# Shaping a nanobody to an AraC effector-binding domain

A tryptophan sits on a helix at the heart of this site, with greasy side chains beside it, a proline-bearing loop nearby and charged residues around the rim. The target is an AraC effector-binding domain-containing protein from Serinicoccus, possibly just one domain of it, and the binder is a nanobody. Every structure and binding outcome here is a computer prediction, with nothing measured.

Target sequence: MTEHAPALVTVDPRHAAVVSGLGLPAEEVRSFFDSAFRTLHRQLESQHLTPAGPAFAWFLGPPGDTTDVQVGHEIDLSFVPTAPVDTLQLPGGQAAQLVHEGSYDDLGRSWQRLVDWVRSQGLDSGGGLLEEYLTEPGPDVDPDTVRTRLSWFVTRQE

Starting nanobody: QVQLVESGGGLVQAGGSLRLSCAASGFDLFFSNTYWYRQAPGKEREWVAAIKGMGRGTEYADSVKGRFTISRDNAKNTVYLQMNSLKPEDTAVYYCYVDSTGEYWGQGTQVTVSA

Structure prediction before any mutation:
Amino acid sequence: MTEHAPALVTVDPRHAAVVSGLGLPAEEVRSFFDSAFRTLHRQLESQHLTPAGPAFAWFLGPPGDTTDVQVGHEIDLSFVPTAPVDTLQLPGGQAAQLVHEGSYDDLGRSWQRLVDWVRSQGLDSGGGLLEEYLTEPGPDVDPDTVRTRLSWFVTRQE
Amino acid sequence: QVQLVESGGGLVQAGGSLRLSCAASGFDLFFSNTYWYRQAPGKEREWVAAIKGMGRGTEYADSVKGRFTISRDNAKNTVYLQMNSLKPEDTAVYYCYVDSTGEYWGQGTQVTVSA
């Protein structure tokens, strides 16, 4: 097993640029990610800016047969968004985190492990779900070495 | 304890429809890749459809594209297979398979499509 242990961390709020995909059918999610990041990168390049952090996906609530997601990057306050790009503040607070090493097809195993850990810790699991893509994409990247940070925002129960 | 329970099978005339259900307990289907497979008598088990965890997409075998739709209801922790325009060659036992913290199979539900 080449995975990190789950841990509870405190994170700061972060200023981010995102593209929102609301009510996405499951079959449209991959194409949405590709289009959204292309658009965001184009706007950053036109302003001579680079992302201030890794690409991420922020999942809004539990999806049914559709998905609500915002994809984006942390960005400098100087960035001026043009539709469909908008800005938001990623929350600060406590998150349960696990770094997944391996193919994106296996992310579900790490997510379930993180969820099980959160429940075992007696934490209130009503917060959002964040995926941060730590490995830069490229044609030579070995899928088994790809790293993805999983965060589930939590609160301690009263 | 992980458990997968398929239901919704039955006898239907060609051109008809059925909706299969795969209800899970002991883990969350939202995070899991869930698959439908089928096996007709005397044939090898074949893949039919998949829904990836976290809404990462759906995939279908060529033989069912445009007729079958896989979906997930997270509140009920259940995956569905809507089967429309059914043909006699769709007759099989249908199995739910989940790749999560381990590999899990349901016991199957029979679908019979009469001419």
């Amino acid at each position: 097993m080449t995975e990190h242990a789950p841990a509870l961390v405190t994170v700061d709020p972060r200023h981010a640029a995102v593209v929102s995909g609301l009510g996405l059918p499951a079959e449209e999610v991959r194409s949405f990610f590709d289009s959204a990041f292309r658009t965001l990168h184009r706007q950053l390049e036109s302003q001579h800016l680079t992302p201030a952090g890794p690409a991420f996906a922020w999942f809004l609530g539990p999806p049914g047969d559709t998905t609500d997601v915002q994809v984006g990057h942390e960005i400098d306050l100087s960035f001026v968004p043009t539709a469909p790009v908008d800005t938001l503040q990623l929350p600060g607070g406590q998150a349960a985190q696990l770094v997944h090493e391996g193919s994106y097809d296996d992310l579900g195993r790490s997510w379930q492990r993180l969820v099980d850990w959160v429940r075992s810790q007696g934490l209130d699991s009503g917060g959002g779900l964040l995926e941060e893509y730590l490995t830069e994409p490229g044609p030579d990247v070995d899928p088994d070495t790809v790293r993805t940070r999983l965060s589930w925002f939590v609160t301690r129960q009263e | 304890q992980v458990q997968l329970v398929e239901s919704g099978g039955g006898l239907v005339q060609a051109g008809g429809s059925l909706r299969l259900s795969c209800a899970a307990s002991g883990f969350d289907l939202f995070f899991s890749n869930t698959y439908w497979y089928r096996q007709a008598p005397g044939k090898e088990r074949e893949w039919v459809a998949a829904i990836k965890g976290m809404g990462r997409g759906t995939e279908y075998a060529d033989s069912v594209k445009g007729r079958f739709t896989i979906s997930r209801d997270n509140a009920k922790n259940t995956v569905y297979l809507q089967m429309n325009s059914l043909k006699p060659e769709d007759t099989a036992v249908y199995y739910c398979y989940v790749d999560s913290t381990g590999e899990y199979w349901g016991q199957g539900t029979q679908v019979t499509v009469s001419a």

Numbering runs sequentially along each chain, not by an antibody scheme. At the outset, the binder's F31 and M54 both lie against that tryptophan, the target's W111. Around them, the binder's D28, K52, R56 and D99 form salt bridges with the target's R119, D105, E131 and R109, respectively. Each candidate is made from the current lead and compared with it.

## 1. D28L+G55Y

Where does D28L+G55Y rank against the starting design? Below it, in predicted binding. The binder's D28, in CDR1, hydrogen-bonds to the target's Q112 and pairs with R119, while G55, in CDR2, only grazes the target's A26, V29 and T67. The candidate has no reliable pose. Leucine cannot form a salt bridge and tyrosine may be too bulky, but the two effects cannot be separated.

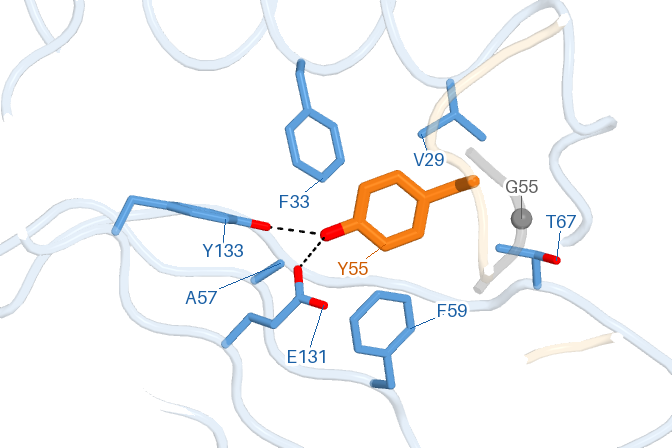
G55Y near the target's V29, F59, T67 and E131, with the old side chain gray, the new one orange and target residues blue. Here and below, any dashes link polar atoms that lie close in one sampled model; the description keeps to bonds found in a majority of the models.

## 2. T58Y+S100W

How does predicted binding shift, if at all, with T58Y+S100W? It shifts downward. The binder's T58, in CDR2, brushes the target's A26, and S100, in CDR3, makes a backbone hydrogen bond to the target's R109. With large aromatic rings at both positions, no convincing arrangement emerges. Either ring might crowd the interface.

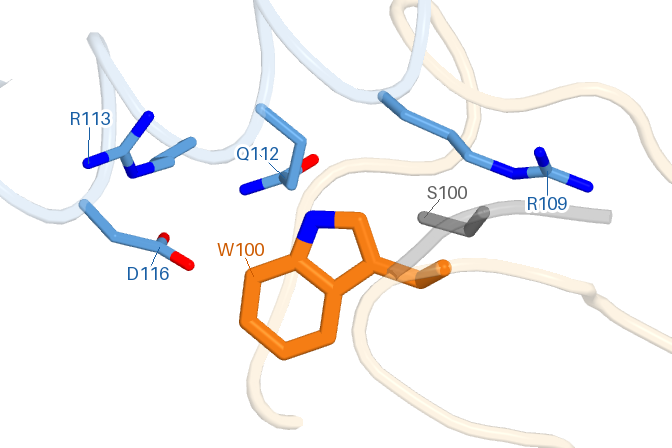
S100W beside the target's R109, Q112, R113 and D116.

## 3. T101N

Does T101N enhance predicted affinity? No, it is comparable. The binder's T101, in CDR3, rests against the target's Q112. Asparagine keeps that contact and adds a hydrogen bond to the target's D116. The new bond may simply repay the cost of taking both groups away from water. The starting design remains the current lead.

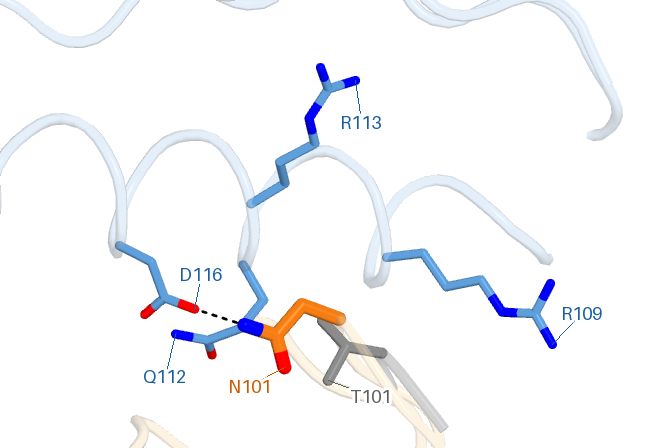
T101N with the target's R109, Q112, R113 and D116.

## 4. G55K

Does G55K compromise binding? Yes, it is predicted to. Glycine lies close to the target's A26, V29 and T67, and with lysine in its place the binder finds no dependable pose. A long, charged side chain probably suits this partly greasy spot poorly.

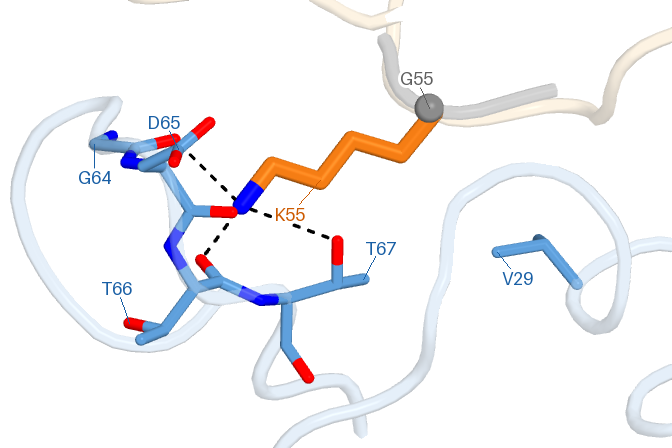
G55K near the target's V29, G64, D65, T66 and T67.

## 5. T58L

Is T58L an upgrade? Yes, a predicted upgrade. Where threonine hardly reaches the target's A26, leucine settles against both A26 and E27. Its longer hydrocarbon side chain plausibly covers more of this helix. Elsewhere, the binder's D28 nestles closer to the target's Q112, and the binder's R56 gains contact with the target's L107. This candidate becomes the current lead.

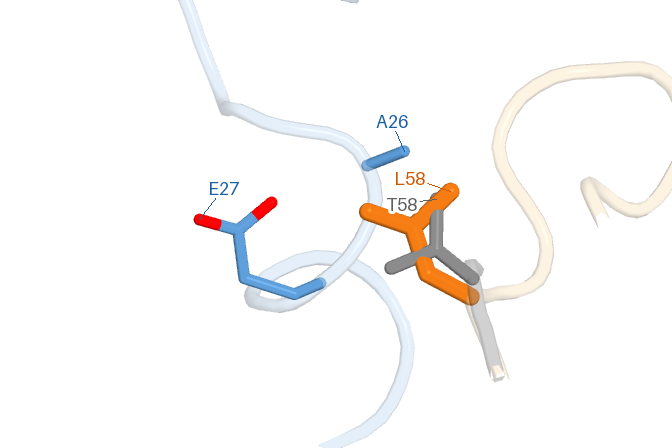
T58L beside the target's A26 and E27.

## 6. S100P

How should S100P be ranked against the current lead? Below it, by prediction. Proline preserves the backbone hydrogen bond to the target's R109 and even adds contact with D106, so the contacts do not explain the decline. Its ring may constrain CDR3 in an awkward shape. Serine stays.

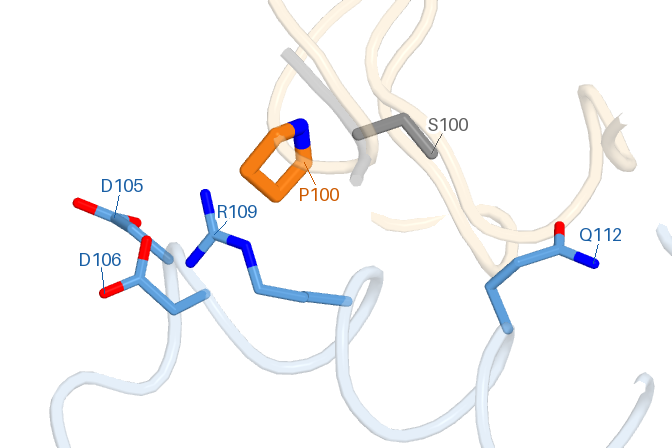
S100P among the target's D105, D106, R109 and Q112.

## 7. G53S+G55N+G57A+S100T

Which way does G53S+G55N+G57A+S100T move predicted binding? Upward. In CDR2, S53 lightly touches the target's G108, where glycine made no steady contact. N55 turns a glancing approach into packing against the target's A26 and a hydrogen bond to T67. Position 57 trades a faint contact with the target's A26 for one with R30, and T100 keeps the backbone bond to the target's R109.

Asparagine supplies the clearest new interactions, and replacing three glycines may steady the loop, but no replacement can claim the gain alone. All four enter the current lead.

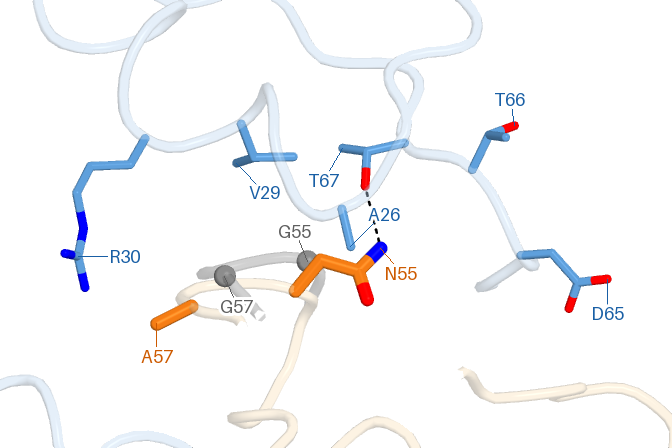
G55N and G57A with the target's A26, V29, R30 and T67.

## 8. S53P

Is affinity expected to be enhanced by S53P? No, diminished. Proline presses more fully against the target's G108 than serine does. However, the binder's K52 loses its salt bridge to the target's D105, and the binder's R56 loses contact with the target's L107. The rigid ring probably reshapes CDR2 at its neighbours' expense, and serine is retained.

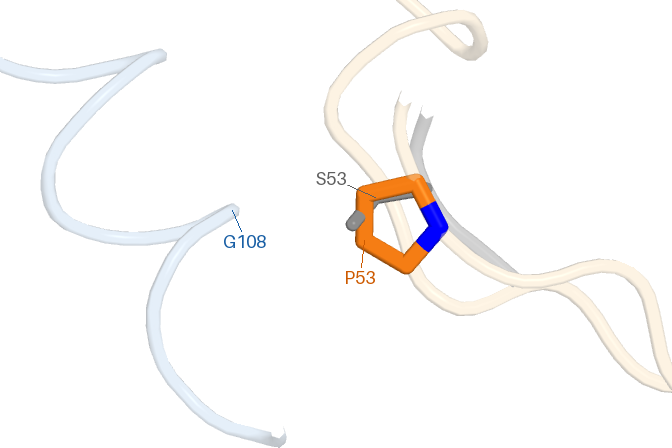
S53P next to the target's G108.

## 9. D28S+F30V+N55R+R56T

Is binding compromised by D28S+F30V+N55R+R56T? Yes, severely, in the prediction. In the current lead, D28 engages the target's Q112 and R119, F30 covers P63, N55 meets A26 and T67, and R56 reaches L107 and E131. The candidate cannot be placed with confidence. It removes the binder's side of two salt bridges and puts a long cation at position 55, so there are several plausible causes.

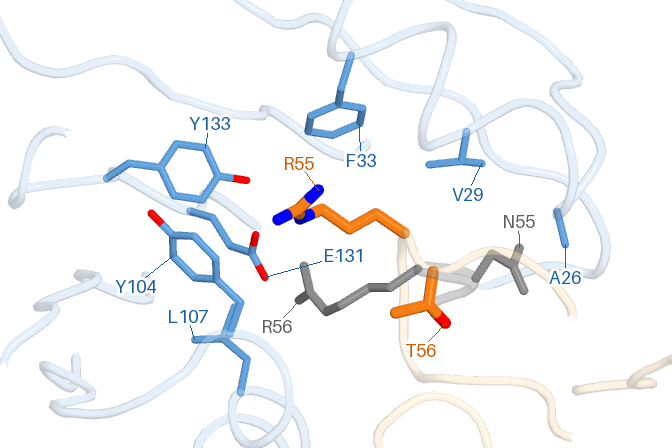
N55R and R56T, laid onto the earlier design's pose, near the target's A26, V29, L107 and E131.

## 10. F31H

Does F31H count as an upgrade? No, it is a steep predicted downgrade. The binder's F31, in CDR1, sits among the target's G108, W111, V115 and L129. With histidine, no trustworthy pose remains. Histidine is also aromatic, but it is smaller and carries polar nitrogens, which likely make it a poor occupant of this hydrophobic pocket.

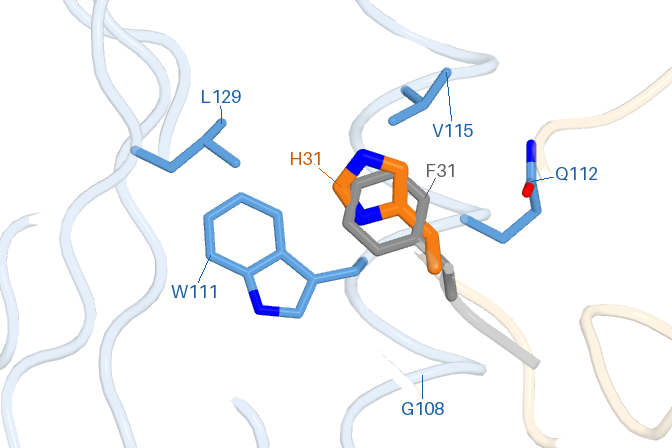
F31H among the target's G108, W111, Q112, V115 and L129.

## 11. F30L

Where does F30L stand against the current lead? Above it, in computed binding. Phenylalanine at this CDR1 position contacts the target's P63, whereas leucine meets both P62 and P63. The binder's F31 now also reaches the target's W152, and the binder's M54 gains the target's P63 and L129. The cost is a hydrogen bond from the binder's framework N74 to the backbone of the target's G64. A smaller side chain seems to let the hydrophobic core seat more snugly, and leucine is carried forward.

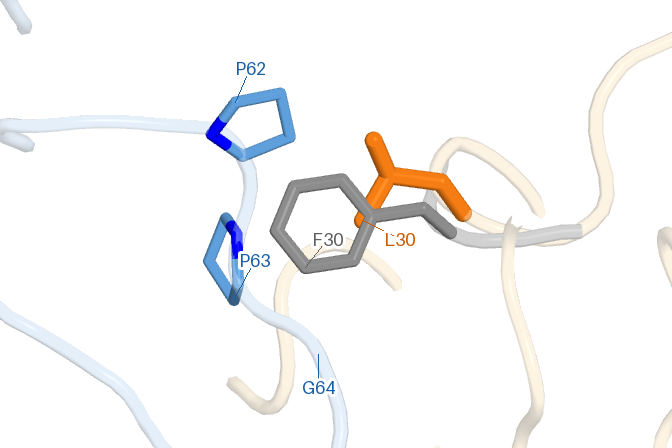
F30L beside the target's P62, P63 and G64.

## 12. N55L+T100S

What shift in binding is predicted for N55L+T100S? A large downward one. By now the binder's N55 lies against the target's A26 and P63 and hydrogen-bonds to T67 and the backbone of G64. T100 holds the backbone bond to the target's R109. The candidate has no well-defined pose.

Leucine is close to asparagine in size but cannot make its side-chain hydrogen bonds. Since serine at position 100 keeps the backbone bond in earlier designs, N55L is the likelier cause, though the pair does not prove it.

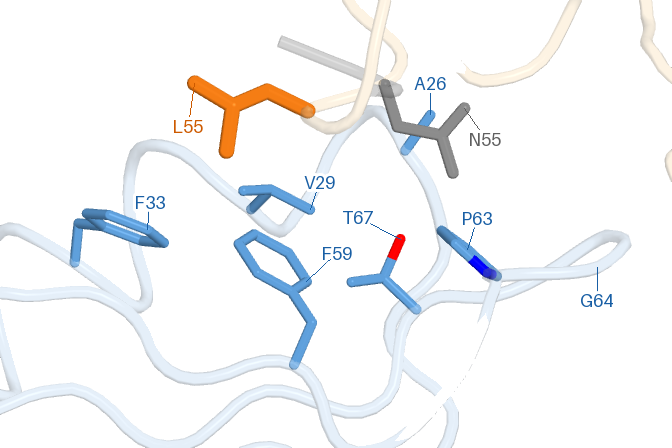
N55L near the target's A26, V29, P63, G64 and T67.

## 13. N55T

Does N55T bring enhanced affinity? No, predicted affinity is greatly diminished. Threonine keeps the hydrogen bond to the backbone of the target's G64 but gives up the one to T67, along with the packing against A26 and P63. The binder's R56 also parts from the target's L107. Polarity alone appears insufficient: a short, branched side chain probably cannot span the partners that asparagine's amide does.

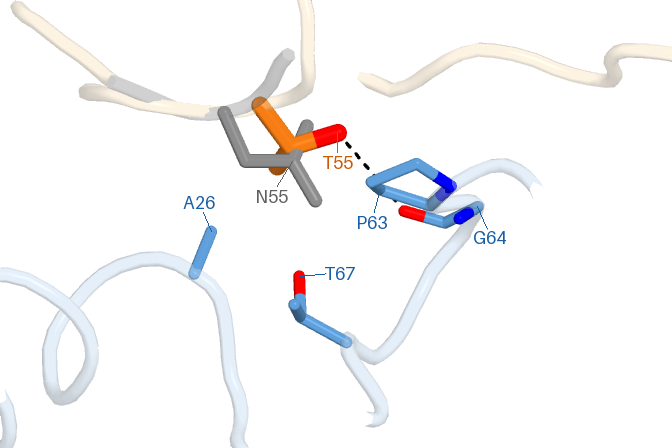
N55T with the target's A26, P63, G64 and T67.

## 14. D28T

Would D28T compromise binding? Yes, it is expected to do so heavily. Aspartate has a salt bridge to the target's R119 and both packs and hydrogen-bonds with Q112. Threonine retains only the backbone bond to Q112. Farther off, the binder's M54 loses the target's W111, while the binder's N55 and framework R72 both lose the target's P63.

The replacement does remove a negative charge close to the target's D116, but that relief seems small beside the loss of an anchor for CDR1.

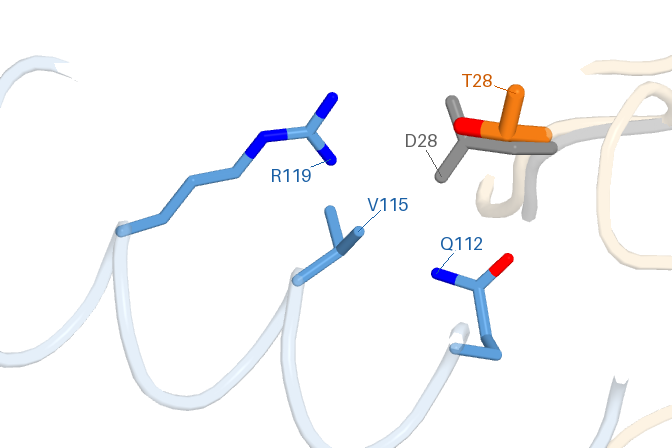
D28T near the target's Q112, V115 and R119.

## 15. L30V+S32A

Is L30V+S32A an upgrade? Yes, the prediction makes it one. Valine meets the target's P62 and P63 just as leucine does, and neither serine nor alanine at the binder's position 32 steadily touches the target. The contacts leave the gain unexplained, and it could come from either replacement. Both join the current lead. Valine at position 30 also appears in candidate 9, whose other replacements may have masked its effect.

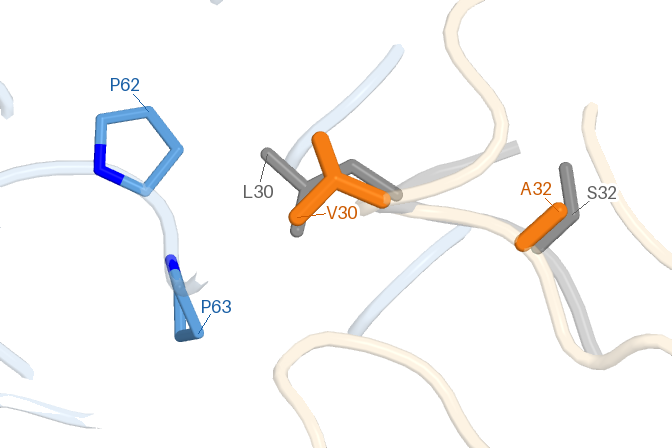
L30V and S32A with the target's P62 and P63.

## 16. V30I+R56M+L58N+T100W

How does V30I+R56M+L58N+T100W rank against the current lead? Far below it, in predicted binding. Beforehand, V30 rests on the target's P62 and P63, R56 engages L107 and E131, L58 covers A26 and E27, and T100 bonds to R109. Afterward, no credible pose is found. Isoleucine adds a little bulk, methionine forfeits a salt bridge, asparagine makes a greasy contact polar, and tryptophan may crowd CDR3. Their shares of the loss are unknown.

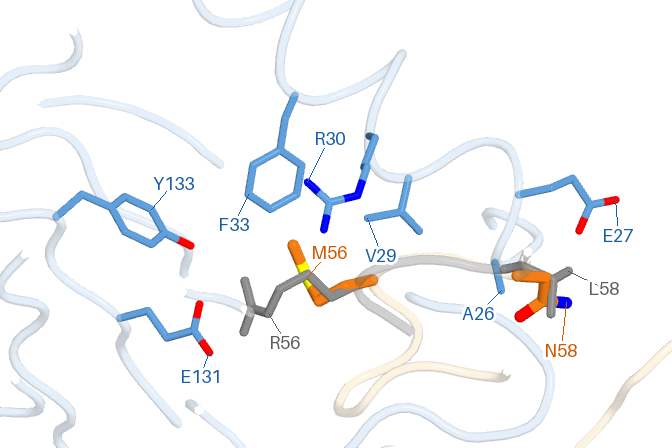
R56M and L58N near the target's A26, E27, R30 and E131.

## What this target wants from a binder

The best design is candidate 15, which carries F30V+S32A+G53S+G55N+G57A+T58L+S100T relative to the start. Its predicted binding is far better than the starting nanobody's, and its interface is modelled with confidence.

Final nanobody: QVQLVESGGGLVQAGGSLRLSCAASGFDLVFANTYWYRQAPGKEREWVAAIKSMNRALEYADSVKGRFTISRDNAKNTVYLQMNSLKPEDTAVYYCYVDTTGEYWGQGTQVTVSA

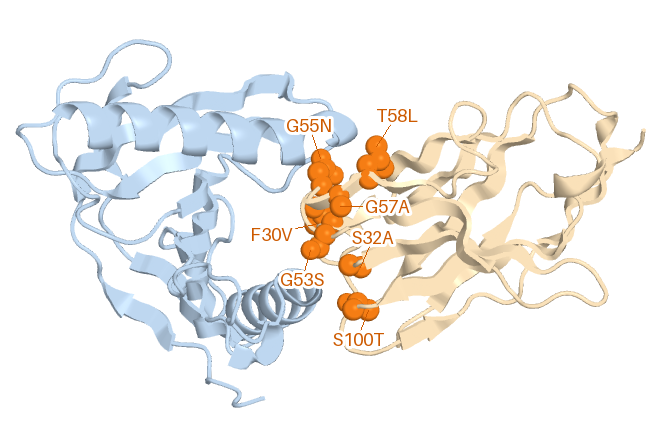
The whole final complex, with the target pale blue, the binder pale orange and side chains that differ from the start as orange spheres.

The predictions favor a hydrophobic centre, with the binder's F31 and M54 against the target's W111 and L129. Beside it, they favor a compact aliphatic residue at position 30 for the target's P62 and P63, and leucine at 58 for A26 and E27. Position 55 does best with asparagine, whose amide suits the target's G64 and T67.

At the rim, they favor keeping aspartate at 28 for the target's Q112 and R119. The binder's K52, R56, E59 and D99 complement the target's D105, E131, R30 and R109, though none is tested alone. A small residue at 100 holds a backbone bond to the target's R109.

They disfavor histidine at 31, threonine at 28, lysine or threonine at 55, and proline at 53 or 100. Bulky aromatics at 55, 58 and 100 are suspect too, although they appear only alongside other replacements.